# Mutating a minibinder against a Kiloniella MEKHLA protein

The target is a MEKHLA domain-containing protein from Kiloniella.

Target sequence: MPEISEFQEQHAKRLIDSFKAVTGKDLIKLDKEKSWGRQLFEAPFVVVSHNGGADPVLNYGNLIALNLWEMSWDDFTKIPSRKTAEPEFRDDRAIMLQQAKEKGYFDNYRGIRISSKGKRFLIEEAIIWTVPPIKESNNPDALRAGQAATFSSWTFL

Starting binder: MSRKERRRELVREMIRILRGYIAELREEGMNRELVDRAERLVDRAERIFNRNPEGAAMERVEELLDEAIDIVWYLLFSMFFQR

Co-folded model of the target and the binder:
């Protein structure tokens, strides 16, 4: 099994800690004596995130996410987040904006995503939350707060 | 209401909603660069929309609005944490 990189370890901590701070819930049941990076990477649910900025770039996907999007880590973390989704223009977008303003995260997100091979899948009950900046990065967009999503189920279309 | 008419009404309503949030975000002093970008996206979408677009042009309107929505959503999260 490949080693978990320093980024993967530190970013897992950012994801786990920010999820708790924002939602009041635990993202993952941890064994705190083991690598947080490996535990999140191998978790049986999807976790993905992107950096900040006007055209955010994906910067994390755990193993199940990489398999679902059919991409390597290197490819996944180089693409703009917008390229992984079909545009969906529905009236629930207004509710999404309101919840972001009112409570700082959105639960019950639904959307259609597209793997690198063109396979479409519907995600349901996703939680999206804000992730703090990565202060040591040379990428200016990484110095801005990003967003993360997590979900446990999906339906291939 | 027809499906085409419903689609157009959703676009019209979202433009109105986004402009409201953009005005609020600007008043609160949120990230001026991103607020300006969101507004430019909505402005461009509205210009195309006002020409009664169909097909690819209507898809372009929706793509511009989706991008603006993502920016506004992010800024609303950020505004929440500044309180």
């Amino acid at each position: 099994m490949p080693e978990i990189s320093e980024f993967q370890e530190q970013h897992a901590k950012r994801l786990i800690d920010s999820f708790k701070a924002v939602t009041g819930k635990d993202l993952i049941k941890l064994d705190k004596e083991k690598s947080w990076g490996r535990q999140l990477f191998e978790a049986p649910f999807v976790v993905v995130s992107h950096n900040g900025g006007a055209d955010p770039v994906l910067n994390y996907g755990n193993l199940i996410a990489l398999n679902l999007w059919e991409m390597s880590w290197d490819d996944f973390t180089k693409i703009p987040s917008r390229k992984t989704a079909e545009p969906e223009f529905r009236d629930d977008r207004a509710i999404m904006l309101q919840q972001a303003k009112e409570k700082g995260y959105f639960d019950n997100y639904r959307g259609i995503r597209i793997s690198s091979k063109g396979k479409r899948f519907l995600i349901e009950e996703a939680i999206i939350w804000t992730v703090p900046p990565i202060k040591e990065s040379n990428n200016p967009d990484a110095l801005r707060a990003g967003q993360a999503a997590t979900f446990s189920s999906w339906t291939f279309l | 209401m027809s499906r085409k008419e419903r689609r157009r009404e959703l676009v019209r309503e979202m433009i109105r909603i986004l402009r409201g949030y953009i005005a609020e975000l600007r008043e609160e002093g949120m990230n001026r660069e991103l607020v300006d970008r969101a507004e430019r996206l909505v402005d461009r979408a509205e210009r195309i929309f006002n020409r009664n677009p169909e097909g690819a042009a209507m898809e372009r309107v929706e793509e511009l609005l989706d991008e603006a929505i993502d920016i506004v959503w992010y800024l609303l999260f950020s505004m929440f944490f500044q309180r």

All structures and binding outcomes here are computed predictions, with no laboratory measurement behind them.

## L10K/Y74F

Q: Weaker or stronger: the binder with L10K/Y74F?

A: Neither, by prediction, so the starting binder remains the working design. In binder helix 1, K10 trades leucine's contact with target F89 for a salt bridge to target D91. In helix 3, F74 loses the hydrogen bond to the target's A145 backbone but adds contacts with G52 and G146. These changes may cancel, or each may matter little.

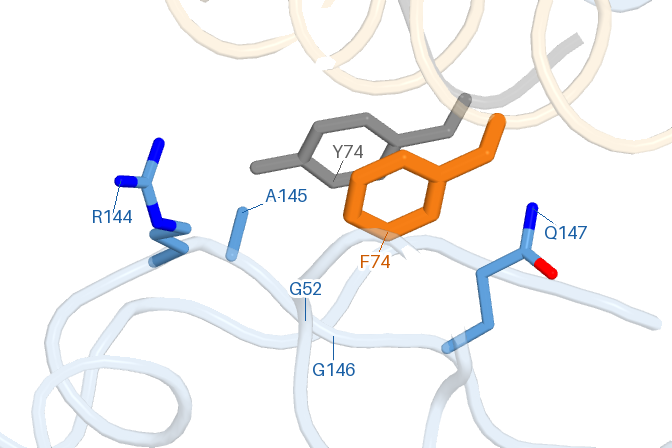
Y74F, with the old side chain gray, the new one orange, and target G52, R144, A145, G146 and Q147 blue. Only one of the repeated predictions is pictured each time, with dashes for its possible hydrogen bonds; the text follows the consensus of the predictions, so the two can differ.

## E24I

Q: Does binding to the target get worse or better with E24I?

A: Far worse, according to the prediction. E24 in binder helix 1 forms a salt bridge with target K101, which isoleucine cannot do. The mutant has no reliably modelled position on the target, suggesting that this charge pair helps anchor the binder. E24 stays.

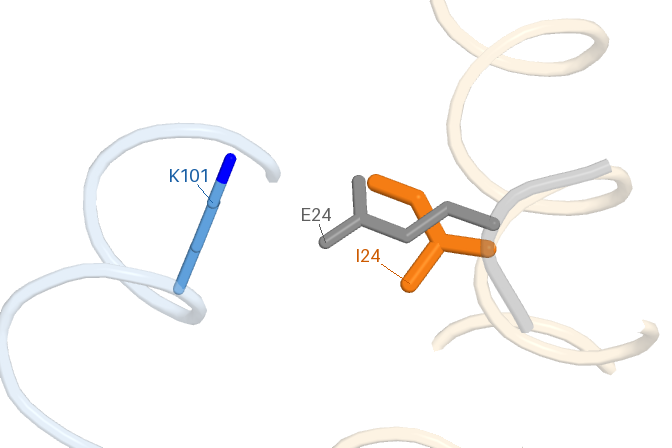
E24I beside target K101.

## A23E

Q: Can you say whether A23E raises binding?

A: It doesn't; predicted binding is about flat, and A23 stays. Neither side chain at this helix 1 position keeps a lasting contact with the target. Elsewhere, binder W73 loses its hydrogen bond to the target's M96 backbone and its contact with A100, at no apparent cost.

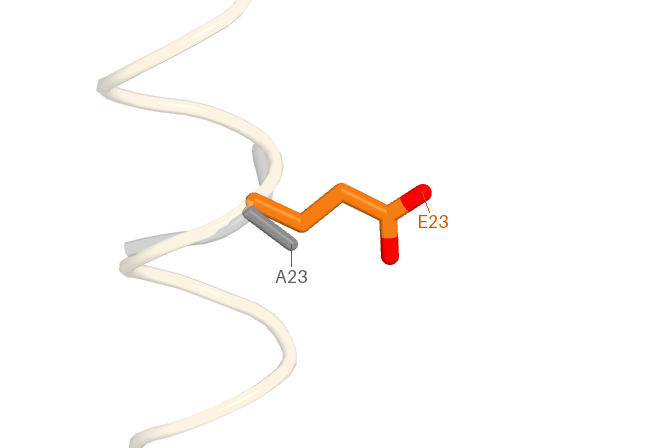
A23E, with no target residue near enough to draw.

## E24M/R37M

Q: Should I prioritize E24M/R37M when choosing which binders to make?

A: No, set it aside; predicted binding falls steeply, and no dependable complex emerges. Methionine cannot keep the salt bridge to target K101, and binder helix 2 loses the arginine that rests against target A54. The result resembles E24I, though R37M may share the blame.

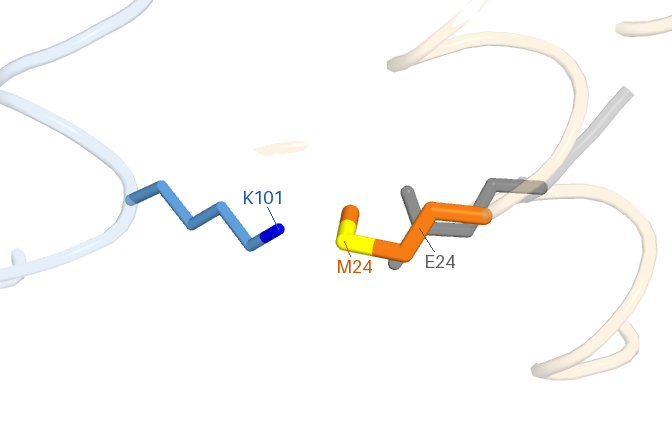
E24M beside target K101.

## Y21W

Q: Is the Y21W mutant worse at binding than the working design?

A: Yes, it is predicted to be much worse, so Y21 stays. This helix 1 tyrosine lies against target L97. Tryptophan's larger ring system may not fit there, but the mutant's placement is too uncertain to show a clash.

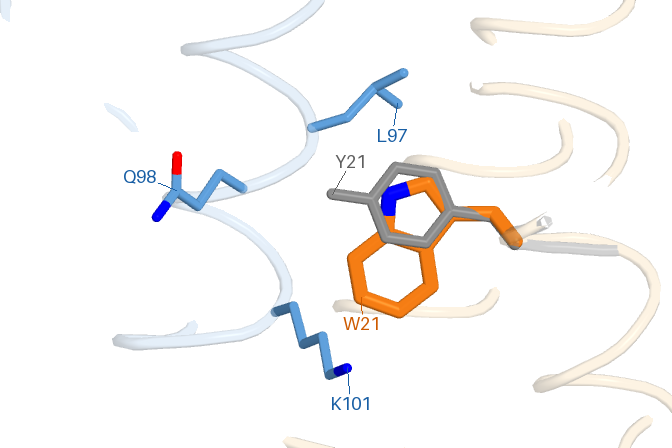
Y21W laid onto the earlier design's pose, with target L97, Q98 and K101.

## L10P/F80L

Q: Weaker or stronger: the binder with L10P/F80L?

A: Weaker, by prediction, and neither mutation is kept. Binder L10 normally touches target F89 and D91, while binder F80 covers target E102, K103 and G104. Proline may disrupt helix 1, and leucine lacks phenylalanine's broad face. The mutant cannot be placed reliably, and either change could be responsible.

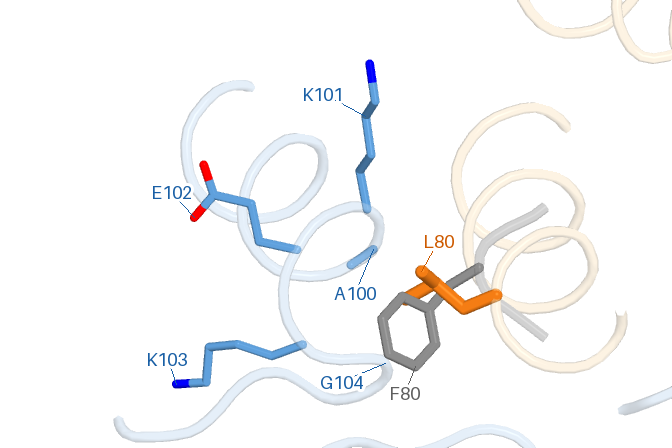
F80L with target residues A100 through G104.

## V72F

Q: Does binding get worse or better with V72F?

A: Much worse, the prediction says, so V72 stays. This small helix 3 side chain sits against target L97. A phenyl ring may crowd that spot, although there is no trustworthy mutant complex to inspect.

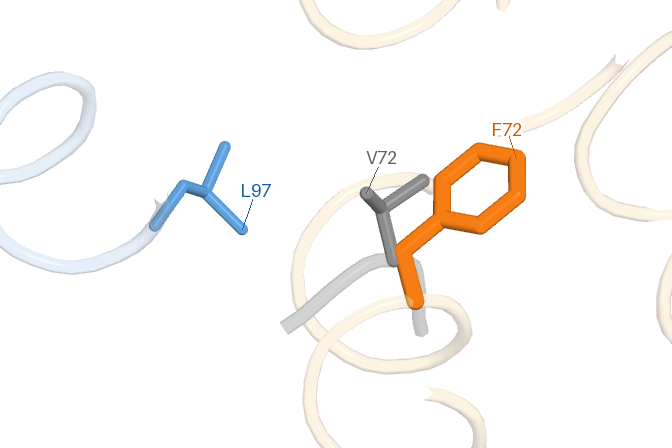
V72F beside target L97.

## D66L

Q: Can you say whether D66L raises binding?

A: It does in the prediction, and this mutant becomes the working design. D66 in binder helix 3 forms a salt bridge with target R93, whereas leucine lies against the target loop at P87, E88 and F89. Binder D70 also loses its bridge to R93. Nonpolar packing on this loop seems to be worth more than those charge pairs.

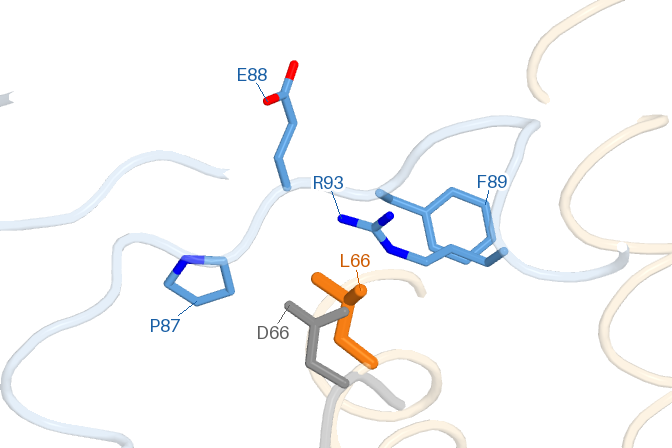
D66L with target P87, E88, F89 and R93.

## W73F

Q: Should I prioritize W73F?

A: No; predicted binding falls, and the working design is unchanged. W73 in binder helix 3 fills a hydrophobic patch formed by target M96, L97, A100, F106, Y109 and I128. Phenylalanine keeps most of this and adds target Q147, but no longer reaches Y109, while binder F77 gains target W129. The smaller ring may fill the patch less well in this setting.

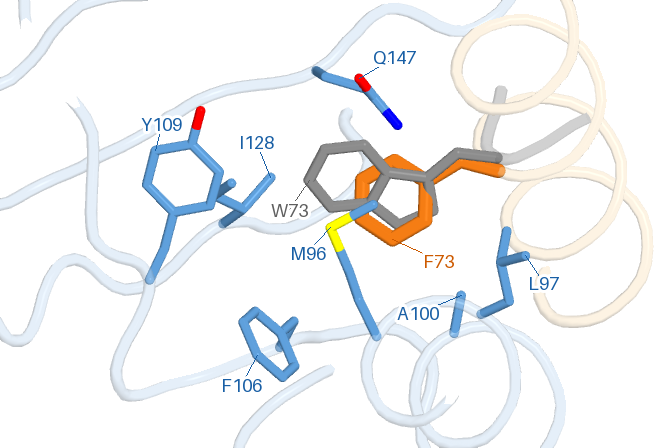
W73F among target M96, L97, A100, F106, Y109, I128 and Q147.

## L76I/F80D

Q: Is the L76I/F80D mutant worse at binding than the working design?

A: Yes, far worse by prediction, with no credible bound arrangement, so it is dropped. In helix 3, L76 contacts target L97, A100 and K101, and isoleucine's branching near the backbone may spoil that fit. Aspartate at 80 removes a ring and may be repelled by target E102. The two effects cannot be separated.

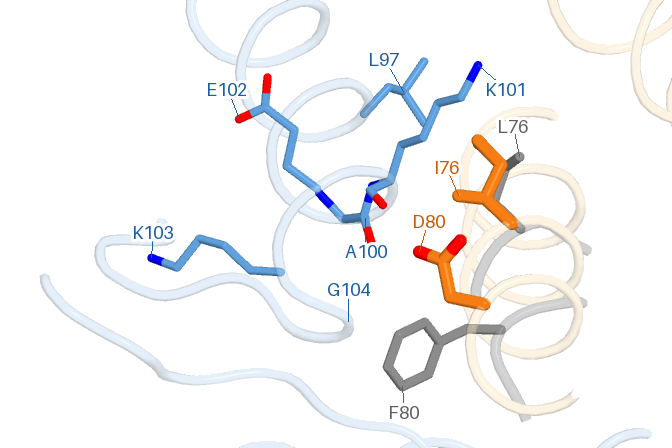
L76I/F80D with target L97 and A100 through G104.

## M14E

Q: Weaker or stronger: the binder with M14E?

A: Much weaker, as computed, so M14 stays. This helix 1 methionine nestles against target F89, R93 and A94. Glutamate might seem a good partner for R93, but the mutant finds no convincing position. Burying a charge in place of a nonpolar side chain is a plausible cause.

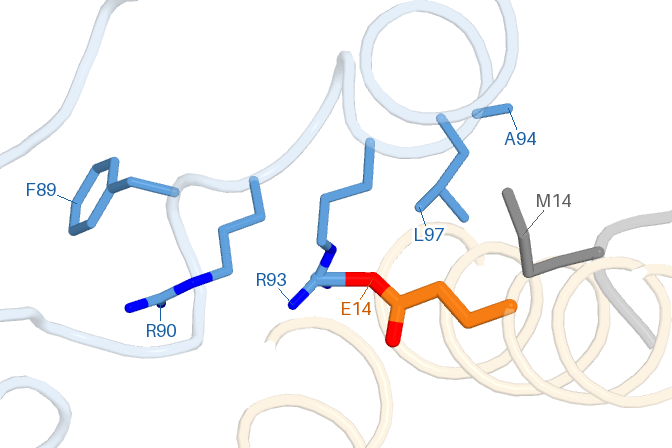
M14E with target F89, R90, R93, A94 and L97.

## W73F/F77M

Q: Does binding get worse or better with W73F/F77M?

A: Better, by prediction, and both mutations enter the working design. F73 again loses target Y109 while holding the rest of the patch. One helical turn along, M77 keeps target A100, G104, Y105, I128 and Q147, and exchanges T130 for W129. Since W73F alone is unfavorable, F77M makes the difference alongside F73, perhaps because a flexible chain fits beside that ring better than another ring does.

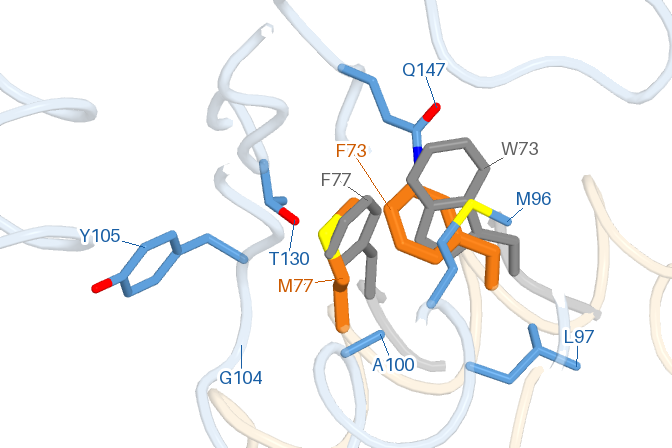
W73F/F77M with target M96, L97, A100, G104, Y105, T130 and Q147.

## Y74W

Q: Can you say whether Y74W raises binding?

A: It doesn't; it lowers predicted binding, and Y74 stays. Both side chains form a hydrogen bond to the target's A145 backbone and touch A145 and Q147, so the contacts do not explain the loss.

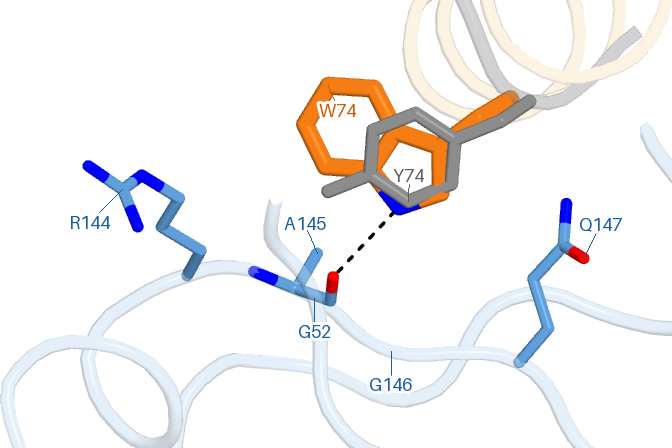
Y74W with target G52 and R144 through Q147.

## M77F/F80R

Q: Should I prioritize M77F/F80R for making?

A: No, pass it over; predicted binding falls sharply. Binder F77 gains target T130 and loses Q147, restoring the F73/F77 pairing that fares poorly in the W73F mutant. Binder R80 still touches target E102, K103 and G104, and adds hydrogen bonds to the E102 and K103 backbone. Those bonds do not rescue the mutant, and arginine's own effect is unresolved.

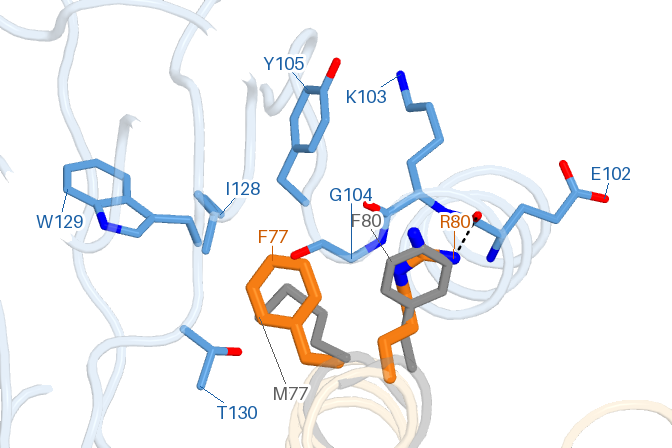
M77F/F80R with target E102 through Y105 and I128 through T130.

## F81Y

Q: Is the F81Y mutant worse at binding than the working design?

A: Yes, it is computed to be far worse and is not kept. Near the end of helix 3, F81 touches target V22, whereas tyrosine meets target G104 and the binder shifts. In helix 1, binder L10, V11 and M14 lose target D91, F89 and R93, respectively, while binder M14, I17 and Y21 gain target E88, D91 and F89. The added hydroxyl seems to favor a poorer overall fit.

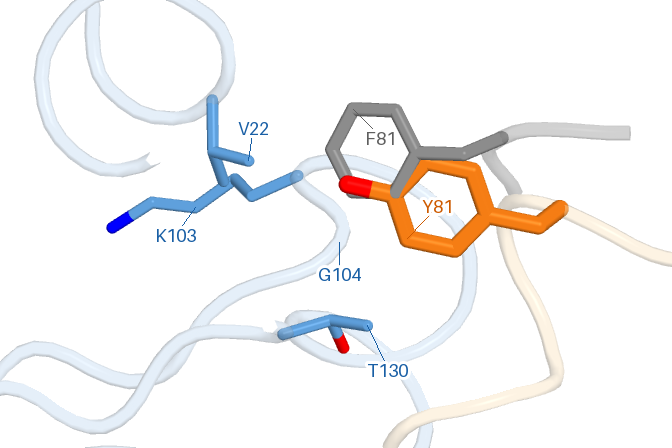
F81Y with target V22, K103, G104 and T130.

## N31D/F81R

Q: Weaker or stronger: the binder with N31D/F81R?

A: Stronger, by prediction, and both mutations carry forward. In a binder loop, N31 only grazes target R144, while aspartate forms a salt bridge with it. R81 preserves the contact with target V22. Binder L34 also gains target G53, and binder Y74 loses target Q147. The new charge pair is an appealing explanation, but neither mutation is tested alone.

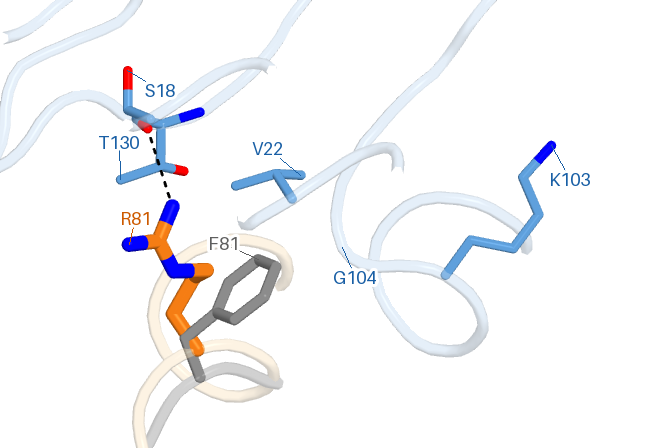
F81R with target S18, V22, K103, G104 and T130.

## S78V

Q: Does binding get worse or better with S78V?

A: Better, as modelled, and V78 joins the working design. Serine at this helix 3 position just brushes target T130. Valine lightly touches both T130 and A145, and binder M77 now reaches T130 too. With so little direct contact, valine may help by settling the neighboring packing.

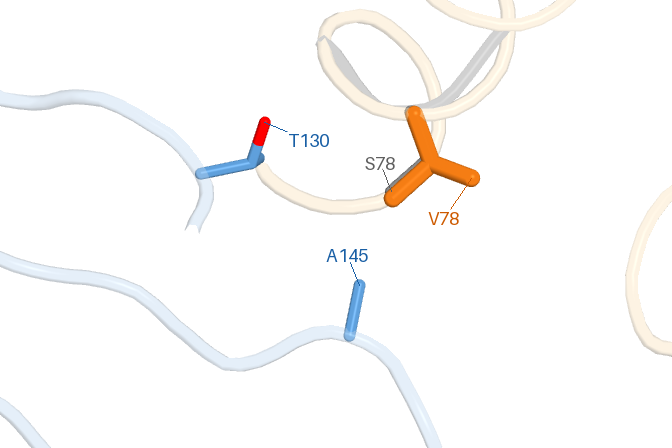
S78V with target T130 and A145.

## V72Y/M77W

Q: Can you say whether V72Y/M77W raises binding?

A: It doesn't; it greatly lowers predicted binding, and neither mutation is kept. Large rings replace the valine against target L97 and the methionine against the target's I128 to T130 strand. Crowding would agree with V72F, but the mutant's placement is unreliable and either mutation could contribute.

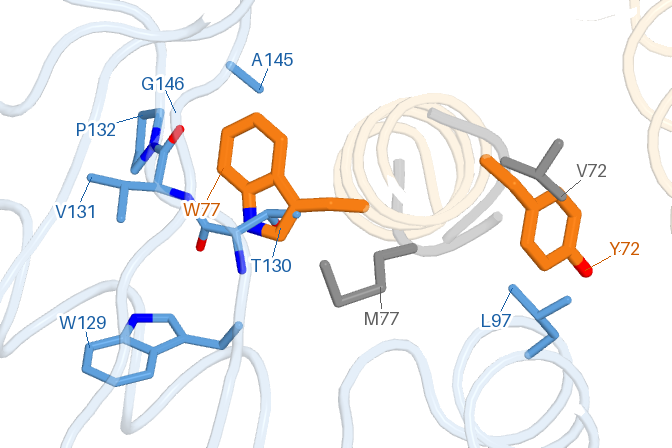
V72Y/M77W laid onto the earlier design's pose, with target L97, W129, T130 and A145 among the residues drawn.

## D66L/W73F/F77M/N31D/F81R/S78V

Together these mutations give the best design of the series, predicted to bind far better than the start in a confidently modelled complex.

Its sequence: MSRKERRRELVREMIRILRGYIAELREEGMDRELVDRAERLVDRAERIFNRNPEGAAMERVEELLLEAIDIVFYLLMVMFRQR

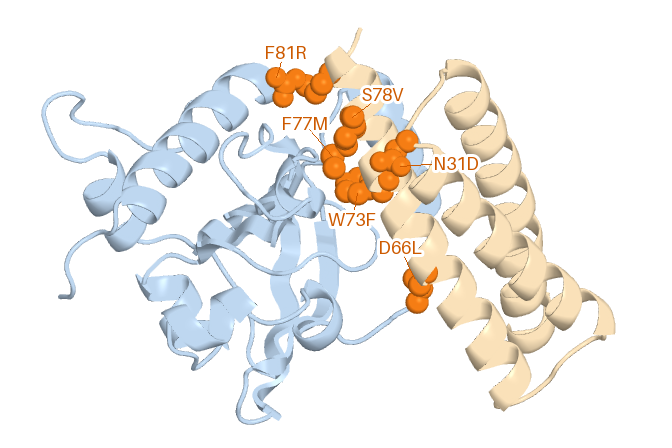
The whole complex, with the target pale blue, the binder pale orange, and side chains that differ from the start as orange spheres.

## What this target wants from a binder

The predictions favor a largely nonpolar face on binder helix 3. Leucine at 66 covers the target's P87 to F89 loop, while a small valine at 72 and leucine at 76 meet target L97. Phenylalanine at 73, paired with flexible methionine at 77, covers the patch around target A100, F106 and I128. Tyrosine at 74 reaches the target's A145 backbone, valine suits 78, and phenylalanine at 80 lies over target E102 to G104.

On binder helix 1, they favor nonpolar M14 against target F89, R93 and A94, and Y21 against target L97. Acidic side chains complete the interface, with binder E24 pairing with target K101, and binder D31 and E33 with target R144.

The predictions argue against removing the charge at binder position 24, putting an acid at 14, or adding bulk at 21, 72 or 74. They also disfavor phenylalanine at both 73 and 77, and tyrosine at 81, although arginine is accepted there alongside D31. Replacing F80 calls for caution, since every such mutant fares worse, though each carries a second mutation. Judge neighboring positions together, and do not assume that an extra polar contact means stronger predicted binding.